Client: My target is the immunodominant staphylococcal antigen IsaB family protein from Staphylococcus agnetis: MHKFTAVFLLNSVLLGYFTEDRVKANEVSSTYLENKLESEKMYNFVGNASKKATFIINKEFIDSLDNGKLRFNGYIIKQNTNSDVEYKKVFDSQVIAISNNKAKSISFYINDELVSLSDVKKVYNKDKLKHIPYTNEDARYPEDGAYIYKGDKIYLQFEVSNNYLTFVTLGSPETE

My starting minibinder is: MSEEEEKELEEELKKLLEKLGEIVEEDPDPALIVKVALEHIKNKSIDSQVRYAKSFLTYLRREAKQ

Here is the predicted structure of the unmutated complex.
């Protein structure tokens, strides 16, 4: 039995994320406008992802993995951090939270047969999609296993069994 | 599905659940979402439960490596 590579590094992310630069936050109305414009351009998902999982094959969602403009259940994904984390449940998603609005990763299962691997292959760039087959004991079909879409800003990992997605993680298992 | 295939799936599910249980007991924080998901799939067909259990096990094994 081999060690698992975890998107969720429980390694000592002890310090460093909390910064003292909050002192400058008083500067401004221009900051407000910039945040508003960014928010208006973001792909925003709220709710129980397990039942609404078809967003995974939506073009705007897919684009957000490359441009980083994704808000998911109130969280923005931050991939490269050594911060302390908190494991939280938000709706039916697990959030590995860095703060009240930033997450190292977000995971959820997909109910029923809402999204197929075939659907994913039609809309995702295959050059960025890597397949990690199950081991001999776990493999029933050649295409079973984990897949990682290496978005430019956010990785999307998902598990496939019998042509259907079952489990999804936003944020890279290779973030360290 | 034949009765033999169904019996094989039941045995497979039993093994998968045993492996999942061991991992959940050793490291419960990464397993939180798996516990939630297991509650939602226990009413599904045996074939469906096997598919999800494999996914959960793979996820947890991958989390343990990081």
């Amino acid at each position: 039995m081999h060690k698992f590579t975890a998107v969720f590094l429980l390694n000592s992310v002890l310090l460093g994320y909390f910064t003292e630069d909050r002192v400058k936050a008083n500067e401004v109305s221009s900051t407000y406008l910039e945040n508003k414009l960014e928010s208006e351009k973001m792909y925003n998902f709220v709710g129980n992802a397990s039942k609404k999982a078809t967003f995974i094959i939506n073009k705007e969602f897919i684009d957000s993995l490359d441009n980083g403009k994704l808000r998911f259940n109130g969280y923005i994904i931050k991939q490269n951090t050594n911060s302390d984390v908190e494991y939280k449940k938000v709706f039916d998603s697990q959030v590995i939270a860095i703060s009240n609005n930033k997450a190292k990763s977000i995971s959820f299962y997909i109910n029923d047969e809402l999204v197929s691997l075939s659907d994913v292959k039609k809309v995702y760039n295959k050059d960025k999609l890597k397949h990690i087959p199950y081991t001999n004991e776990d493999a029933r079909y050649p295409e079973d296993g984990a897949y990682i879409y290496k978005g430019d800003k956010i990785y999307l990992q998902f598990e496939v069994s019998n042509n259907y997605l079952t489990f999804v993680t936003l944020g890279s298992p290779e973030t360290e | 599905m034949s009765e033999e295939e169904e019996k094989e799936l039941e045995e497979e599910l039993k093994k998968l659940l045993e492996k999942l249980g061991e991992i959940v007991e050793e490291d419960p924080d990464p397993a939180l979402i798996v516990k939630v998901a297991l509650e939602h799939i226990k009413n599904k067909s045996i074939d469906s439960q096997v598919r999800y259990a494999k996914s959960f096990l793979t996820y947890l094994r991958r989390e343990a490596k990081q």

Consultant: All structures and binding changes here are computed predictions, not laboratory measurements.

Client: Binder Thr58, in helix 3, rests on target Tyr134 and Glu159. Would Thr58Asn be an upgrade for binding?

Consultant: Yes, a predicted upgrade, so it becomes the working design. The binder shifts, and Asn58 keeps target Tyr134 while hydrogen bonding to Asp138. Its amide probably suits this polar patch.

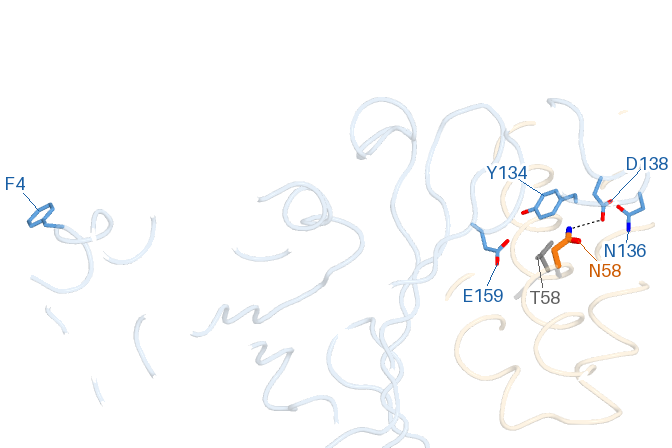
Thr58Asn near target Tyr134, Asp138 and Glu159, with the old side chain gray, the new orange and target residues blue. Only one of the repeated predictions is pictured each time, with dashes for its possible hydrogen bonds; a bond that most other predictions lack is treated as absent in the text.

Client: Glu12, in helix 1, now has no lasting contact; Ser55, in helix 3, touches target Glu159 and hydrogen bonds to Thr166. Is Glu12Arg with Ser55Asp harmful or helpful?

Consultant: Very harmful, the prediction suggests. No reliable binding arrangement emerges. Asp55 might repel target Glu159, though neither swap is isolated.

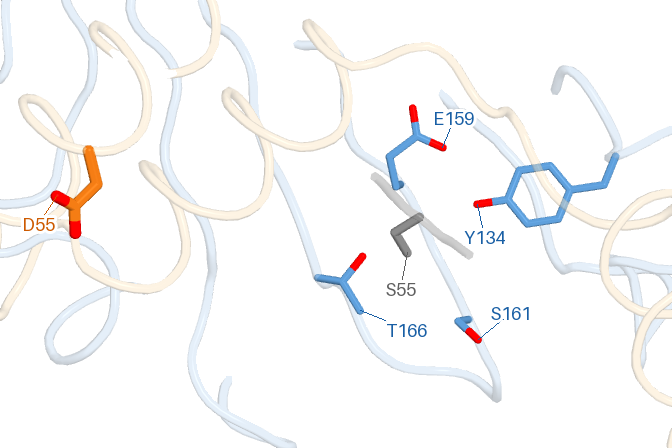
Ser55Asp, overlaid on the earlier pose, near target Glu159 and Thr166.

Client: Helix 3's Phe56 and Tyr59 both lean on target Phe167. Is a variant with Glu12Lys, Phe56Val and Tyr59Ala a poorer binder?

Consultant: Yes, predicted to be poorer. The binder moves: Lys12 grazes target Glu137, Val56 finds no stable partner, and Ala59 touches Glu159 and Phe167. Removing both rings may leave this patch underfilled.

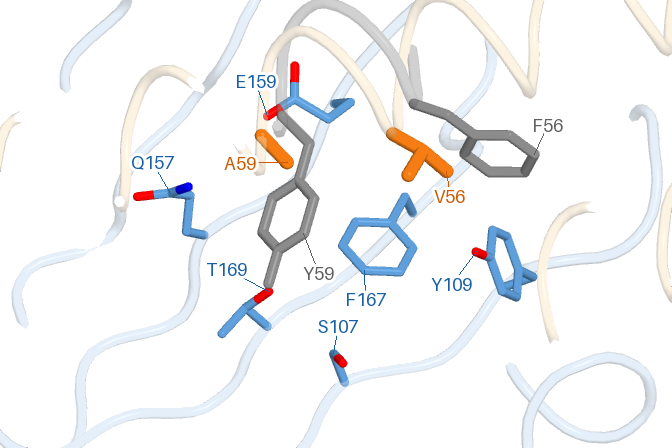
Tyr59Ala and Phe56Val near target Tyr109, Glu159 and Phe167.

Client: In helix 3, Ser48 hydrogen bonds to target Asp112, while Arg51 forms a salt bridge with it and touches Ser161. Would Ser48Pro with Arg51Lys be an upgrade?

Consultant: No, a steep predicted downgrade, without a dependable pose. Proline lacks serine's hydroxyl and lysine offers fewer hydrogen bonds than arginine, so either could loosen the hold on target Asp112.

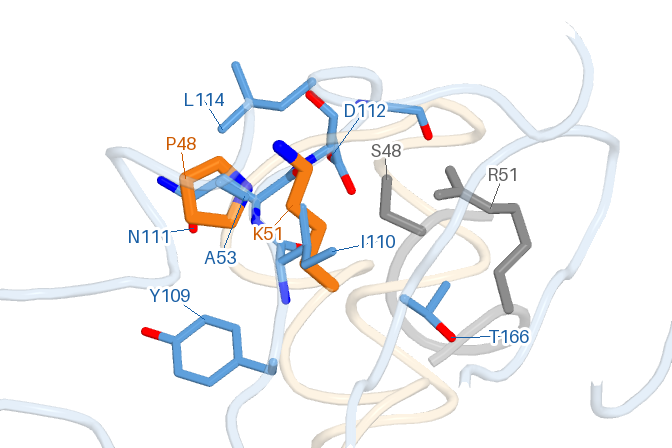
Arg51Lys and Ser48Pro, overlaid on the earlier pose, near target Asp112.

Client: Ala37, in helix 2, touches target Tyr109. Lys54, in helix 3, bonds to target Asp138's backbone and sits near Arg140. Do Glu12Arg, Ala37Leu and Lys54Asn together harm or help?

Consultant: They are predicted to help, and all three join the working design. In a shifted pose, Arg12 forms a salt bridge with target Asp138, Leu37 meets Tyr109, and Asn54 hydrogen bonds to Asn136. Less repulsion from target Arg140 may contribute, but the credit cannot be divided.

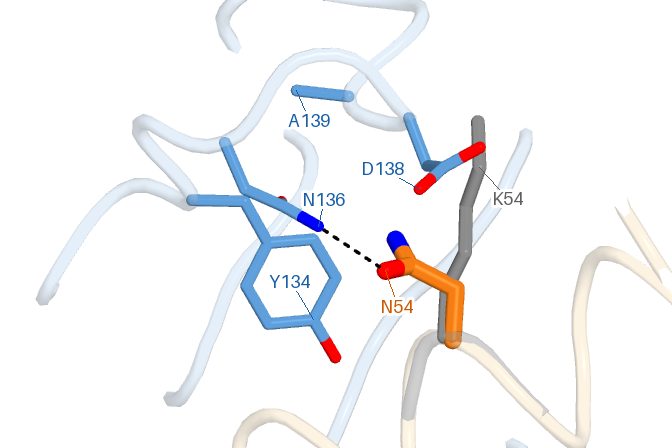
Lys54Asn near target Asn136 and Asp138.

Client: Phe56 now touches target Tyr109 and Phe167, and Tyr59 touches Glu159 and Phe167. Does Phe56Val with Tyr59Arg make a poorer binder?

Consultant: No, a better one in the prediction, and both stay. Val56 retains target Tyr109, while Arg59 stretches across Gln157, Glu159 and Phe167 and hydrogen bonds to Thr169. Binder Leu32 and Val36 also gain contacts, so the pair may improve overall seating.

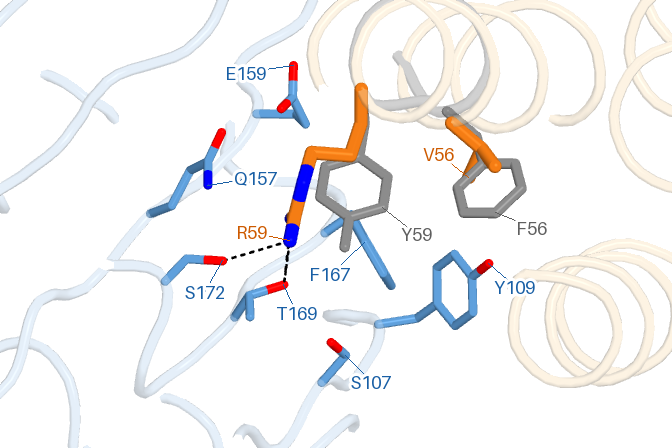
Tyr59Arg and Phe56Val near target Tyr109, Glu159, Phe167 and Thr169.

Client: Leu32, in helix 2, lies against target Tyr87, Lys88, Lys89 and Gln94. Tyr52, in helix 3, touches target Tyr109 and Thr166 and hydrogen bonds to Ile110 and Asp112. Would Leu32Glu with Tyr52Met be an upgrade?

Consultant: No, a major predicted downgrade. The binder shifts, Glu32 loses its partners, and Met52 keeps only target Thr166. Losing leucine's nonpolar packing may matter, though either swap could be responsible.

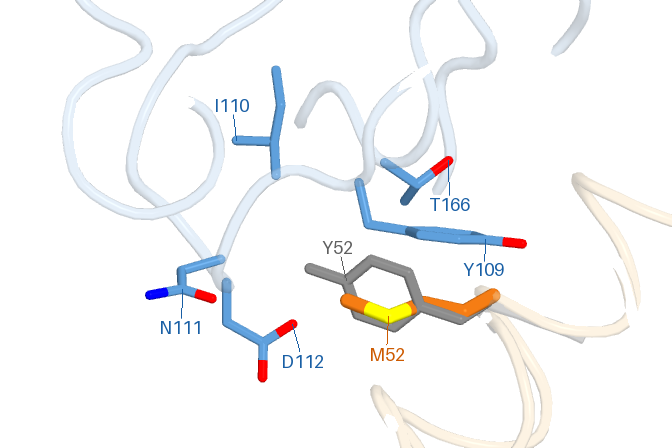
Tyr52Met near target Tyr109, Asp112 and Thr166.

Client: Val36, in helix 2, contacts target Lys89, Gln94 and Tyr109. Is Val36Leu harmful or helpful?

Consultant: Helpful, by prediction, and it enters the working design. Leu36 keeps the same partners, while binder Ile33 gains target Gln94 and binder His40 gains Asn111. Leucine probably fills the space better, and it favors helices more than valine does.

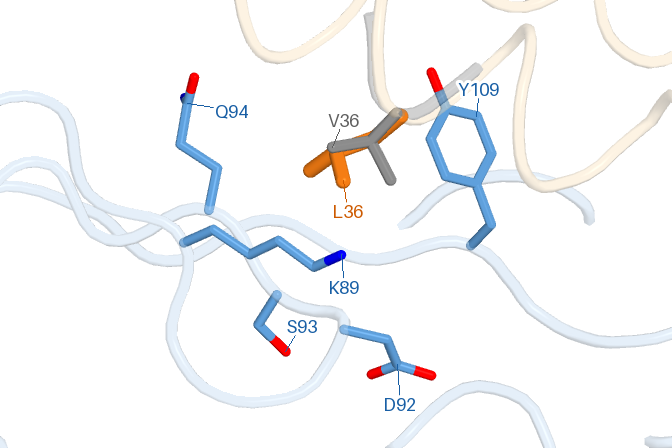
Val36Leu near target Lys89, Gln94 and Tyr109.

Client: Arg59 touches target Phe167, hydrogen bonds to Gln157's backbone and Thr169, and now forms a salt bridge with Glu159. Is the Arg59Phe variant a poorer binder?

Consultant: No, it is predicted to be equivalent, so Arg59 stays. Phe59 covers target Gln157, Glu159 and Phe167 without those polar bonds. Covering this surface may matter more than charge.

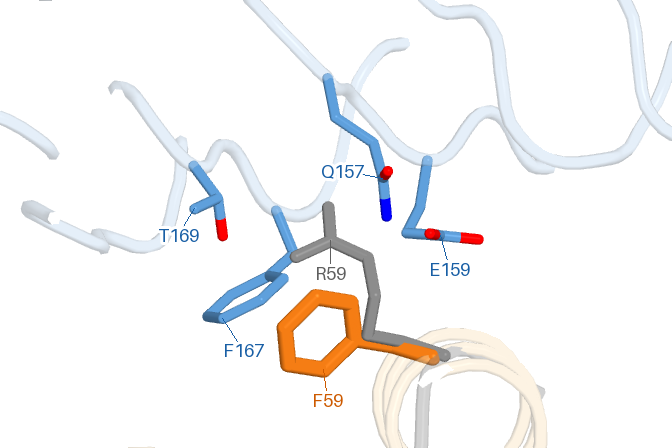
Arg59Phe near target Gln157, Glu159 and Phe167.

Client: Suppose that arginine goes back to tyrosine. Would Arg59Tyr be an upgrade?

Consultant: No, more of a wash in the prediction, so it is not kept. Tyr59 covers the same surface and hydrogen bonds to target Thr169. This suggests the earlier paired gain owed something to Val56, although position 36 has since changed.

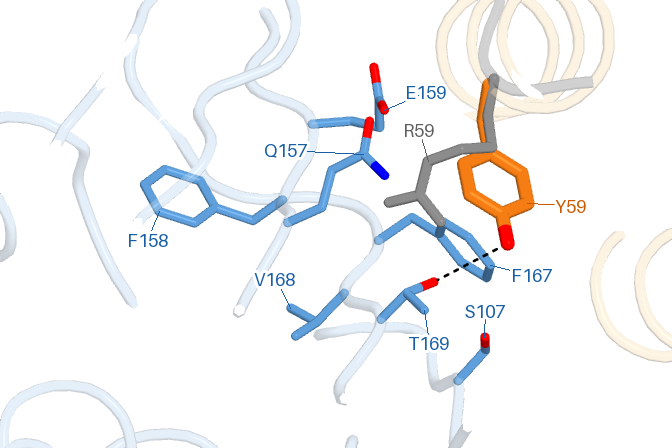
Arg59Tyr near target Glu159, Phe167 and Thr169.

Client: Leu16, in helix 1, skims target Asp138. Ser55 hydrogen bonds to target Tyr134 and Thr166; Arg62, in helix 3, bonds to Gln157 and Glu159. Are Leu16Phe, Ser55His and Arg62His harmful or helpful?

Consultant: Together, severely harmful in the prediction, leaving no trustworthy pose. His55 may crowd serine's niche, and the shorter, mostly neutral His62 would probably lose the salt bridge to target Glu159.

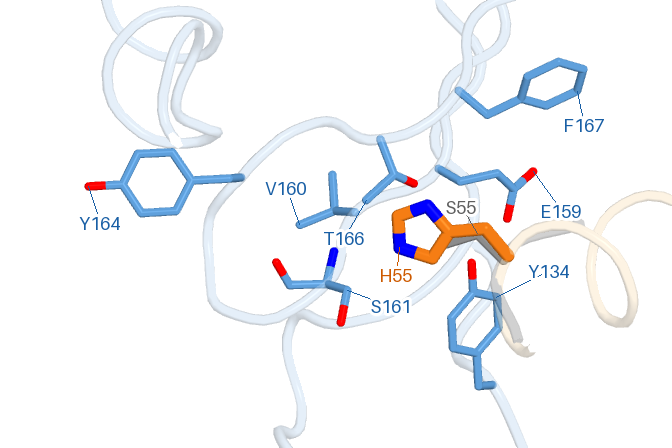
Ser55His, overlaid on the earlier pose, near target Tyr134, Glu159 and Thr166.

Client: Helix 2's Glu39 forms a salt bridge with target Lys89, which Leu32 also touches. Do Leu32Phe, Glu39Gln and Ser55Gln make a poorer binder?

Consultant: Yes, a much poorer one is predicted. Phe32 trades target Lys88 and Lys89 for Val95 and Ile96, and Gln39 loses the salt bridge. Gln55 keeps serine's hydrogen bond partners, so the trouble could lie around helix 2 or in glutamine's bulk.

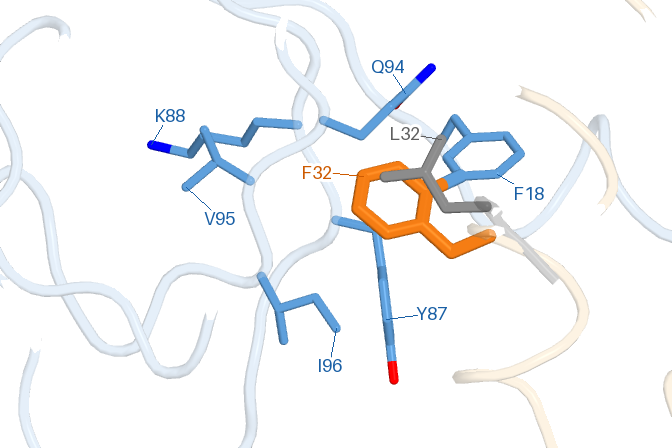
Leu32Phe near target Tyr87, Gln94, Val95 and Ile96.

Client: Leu9, in helix 1, brushes target Arg140, and Ser55 still sits among Tyr134, Glu159 and Thr166. Would Leu9Asn with Ser55Arg be an upgrade?

Consultant: No, a large predicted downgrade. Asn9 has no regular partner. Arg55 gains bonds to target Asp144, Val160 and Ser161 but loses serine's hydrogen bonds, and binder Asp47 loses its salt bridge to target Arg140. Arginine may disturb the fit, or Asn9 may weaken its helix.

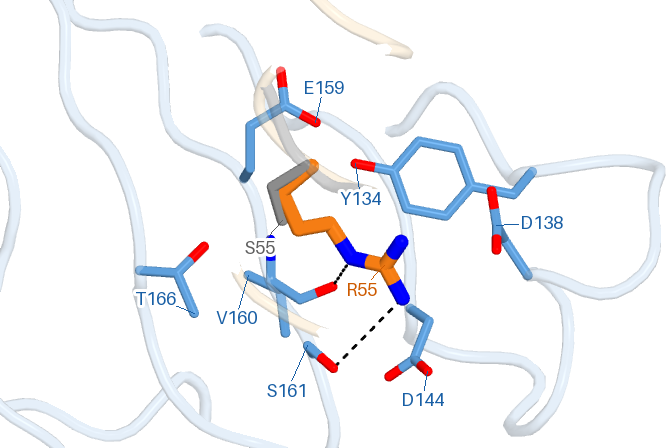
Ser55Arg near target Tyr134, Asp144 and Ser161.

Client: Tyr52 bonds to target Ile110 and Asp112, while Asn54 bonds to Asn136 and touches Asp138. Is Tyr52Phe with Asn54Val harmful or helpful?

Consultant: Strongly harmful, as modelled, with no convincing pose. Both side chains lose their hydrogen bonding groups, and valine may suit both the helix and the target's polar loop poorly. Their shares are unknown.

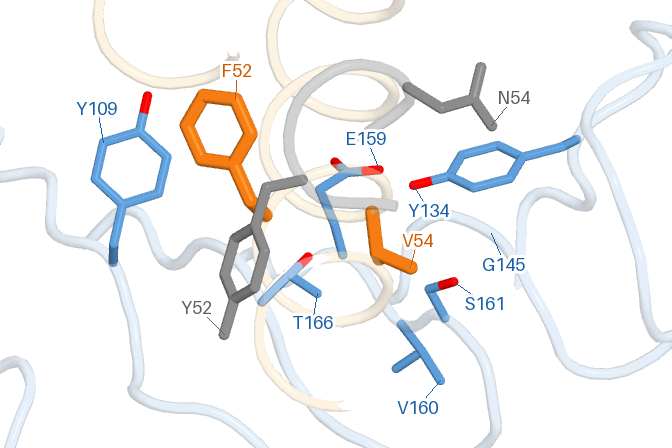
Tyr52Phe and Asn54Val, overlaid on the earlier pose, near target Tyr109, Tyr134 and Thr166.

Client: His40, in helix 2, touches target Tyr109 and Asn111. Is the His40Phe variant a poorer binder?

Consultant: No, an equivalent one by prediction, so His40 remains. Phe40 keeps target Tyr109, suggesting either ring can supply that contact.

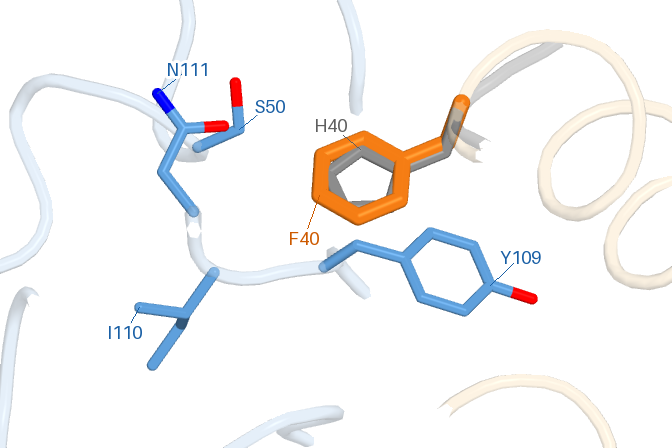
His40Phe near target Tyr109 and Asn111.

Client: Arg12 has its salt bridge to target Asp138. Would Arg12Gln be an upgrade?

Consultant: No, a predicted wash, and Arg12 stays. Gln12 hydrogen bonds to target Asp138 instead, so positive charge seems optional here.

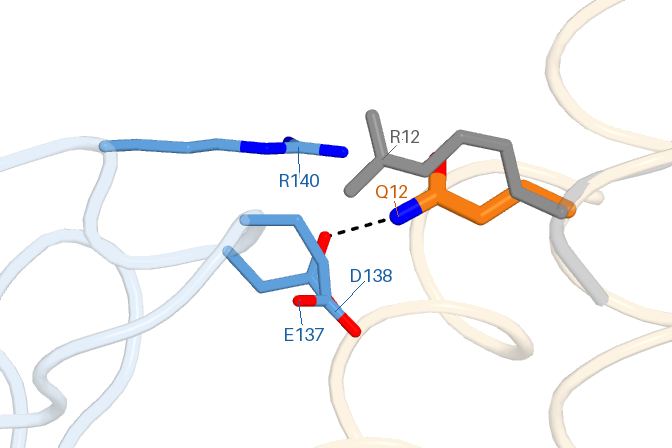
Arg12Gln near target Asp138 and Arg140.

Client: Tyr52 still touches target Tyr109 and Thr166 and bonds to Ile110 and Asp112. Is Tyr52Thr alone harmful or helpful?

Consultant: Neither, the prediction says, and Tyr52 is retained. Thr52 touches only target Tyr109, while binder Ile33 gains contacts that might compensate. Tyrosine's bonds appear dispensable, which casts suspicion on Leu32Glu and Asn54Val in the earlier steps without clearing methionine or phenylalanine at 52.

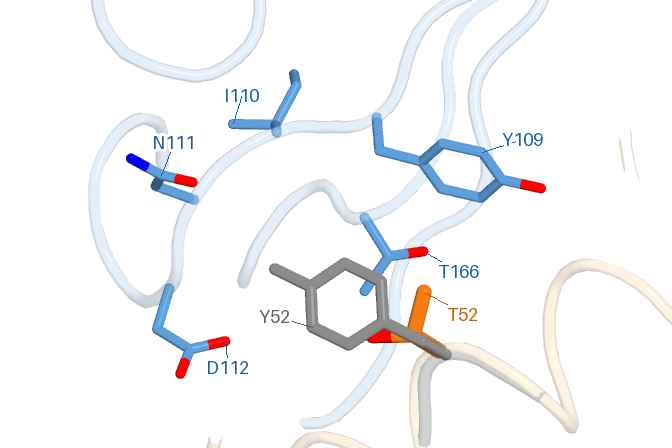
Tyr52Thr near target Tyr109, Ile110 and Asp112.

Client: Asp29, in a loop, touches target Tyr87; Val50, in helix 3, barely reaches Arg140. Does Asp29Lys with Val50Gln make a poorer binder?

Consultant: No, predicted binding is about equal, so neither is kept. Lys29 still touches target Tyr87, and Gln50 hydrogen bonds to Asp138 and Arg140. Such bonds may merely replace ones to water.

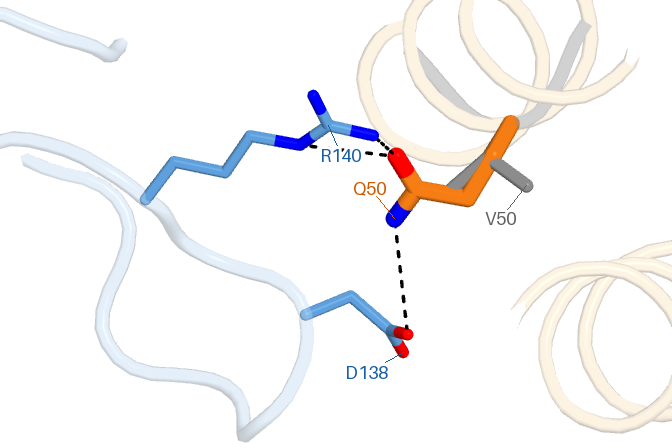
Val50Gln near target Asp138 and Arg140.

Client: Which design comes out best?

Consultant: The working design, carrying Glu12Arg, Val36Leu, Ala37Leu, Lys54Asn, Phe56Val, Thr58Asn and Tyr59Arg. It has a confidently modelled interface and is predicted to bind far better than the start: MSEEEEKELEERLKKLLEKLGEIVEEDPDPALIVKLLLEHIKNKSIDSQVRYANSVLNRLRREAKQ

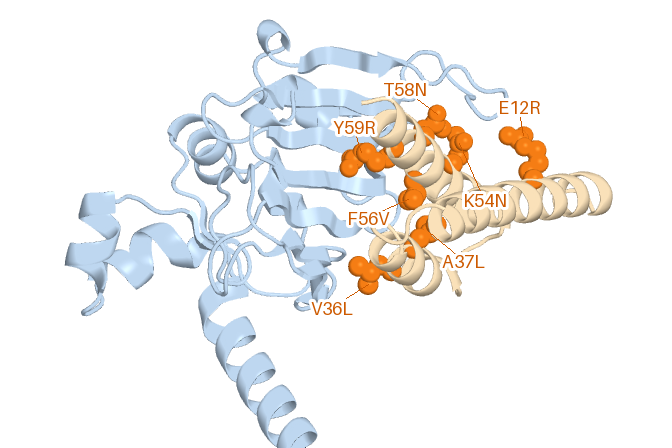
The final complex, with the target pale blue, the binder pale orange and changed side chains as orange spheres.

Client: What does this target want from a binder?

Consultant: The predictions favor nonpolar side chains at binder positions 32, 33, 36, 37 and 56, against the target strands bearing Tyr87, Lys89, Gln94, Tyr109 and Phe167. Position 59 seems to want a large side chain, whether arginine or aromatic.

They also favor compact polar residues: Ser55 by target Tyr134 and Thr166, and Asn54 and Asn58 along the stretch from Tyr134 to Asp138. Around these, binder Glu39 pairs with target Lys89, binder Asp47 with target Arg140, binder Lys44, Ser48 and Arg51 with target Asp112, and binder Arg62 with target Glu159. Positions 12, 40 and 52 tolerate some change.

They argue against charge or bulk at 55, glutamate or phenylalanine at 32, proline at 48, valine at 54 and alanine at 59, although each appears only alongside other swaps. Only Asn58 and Leu36 show predicted gains on their own.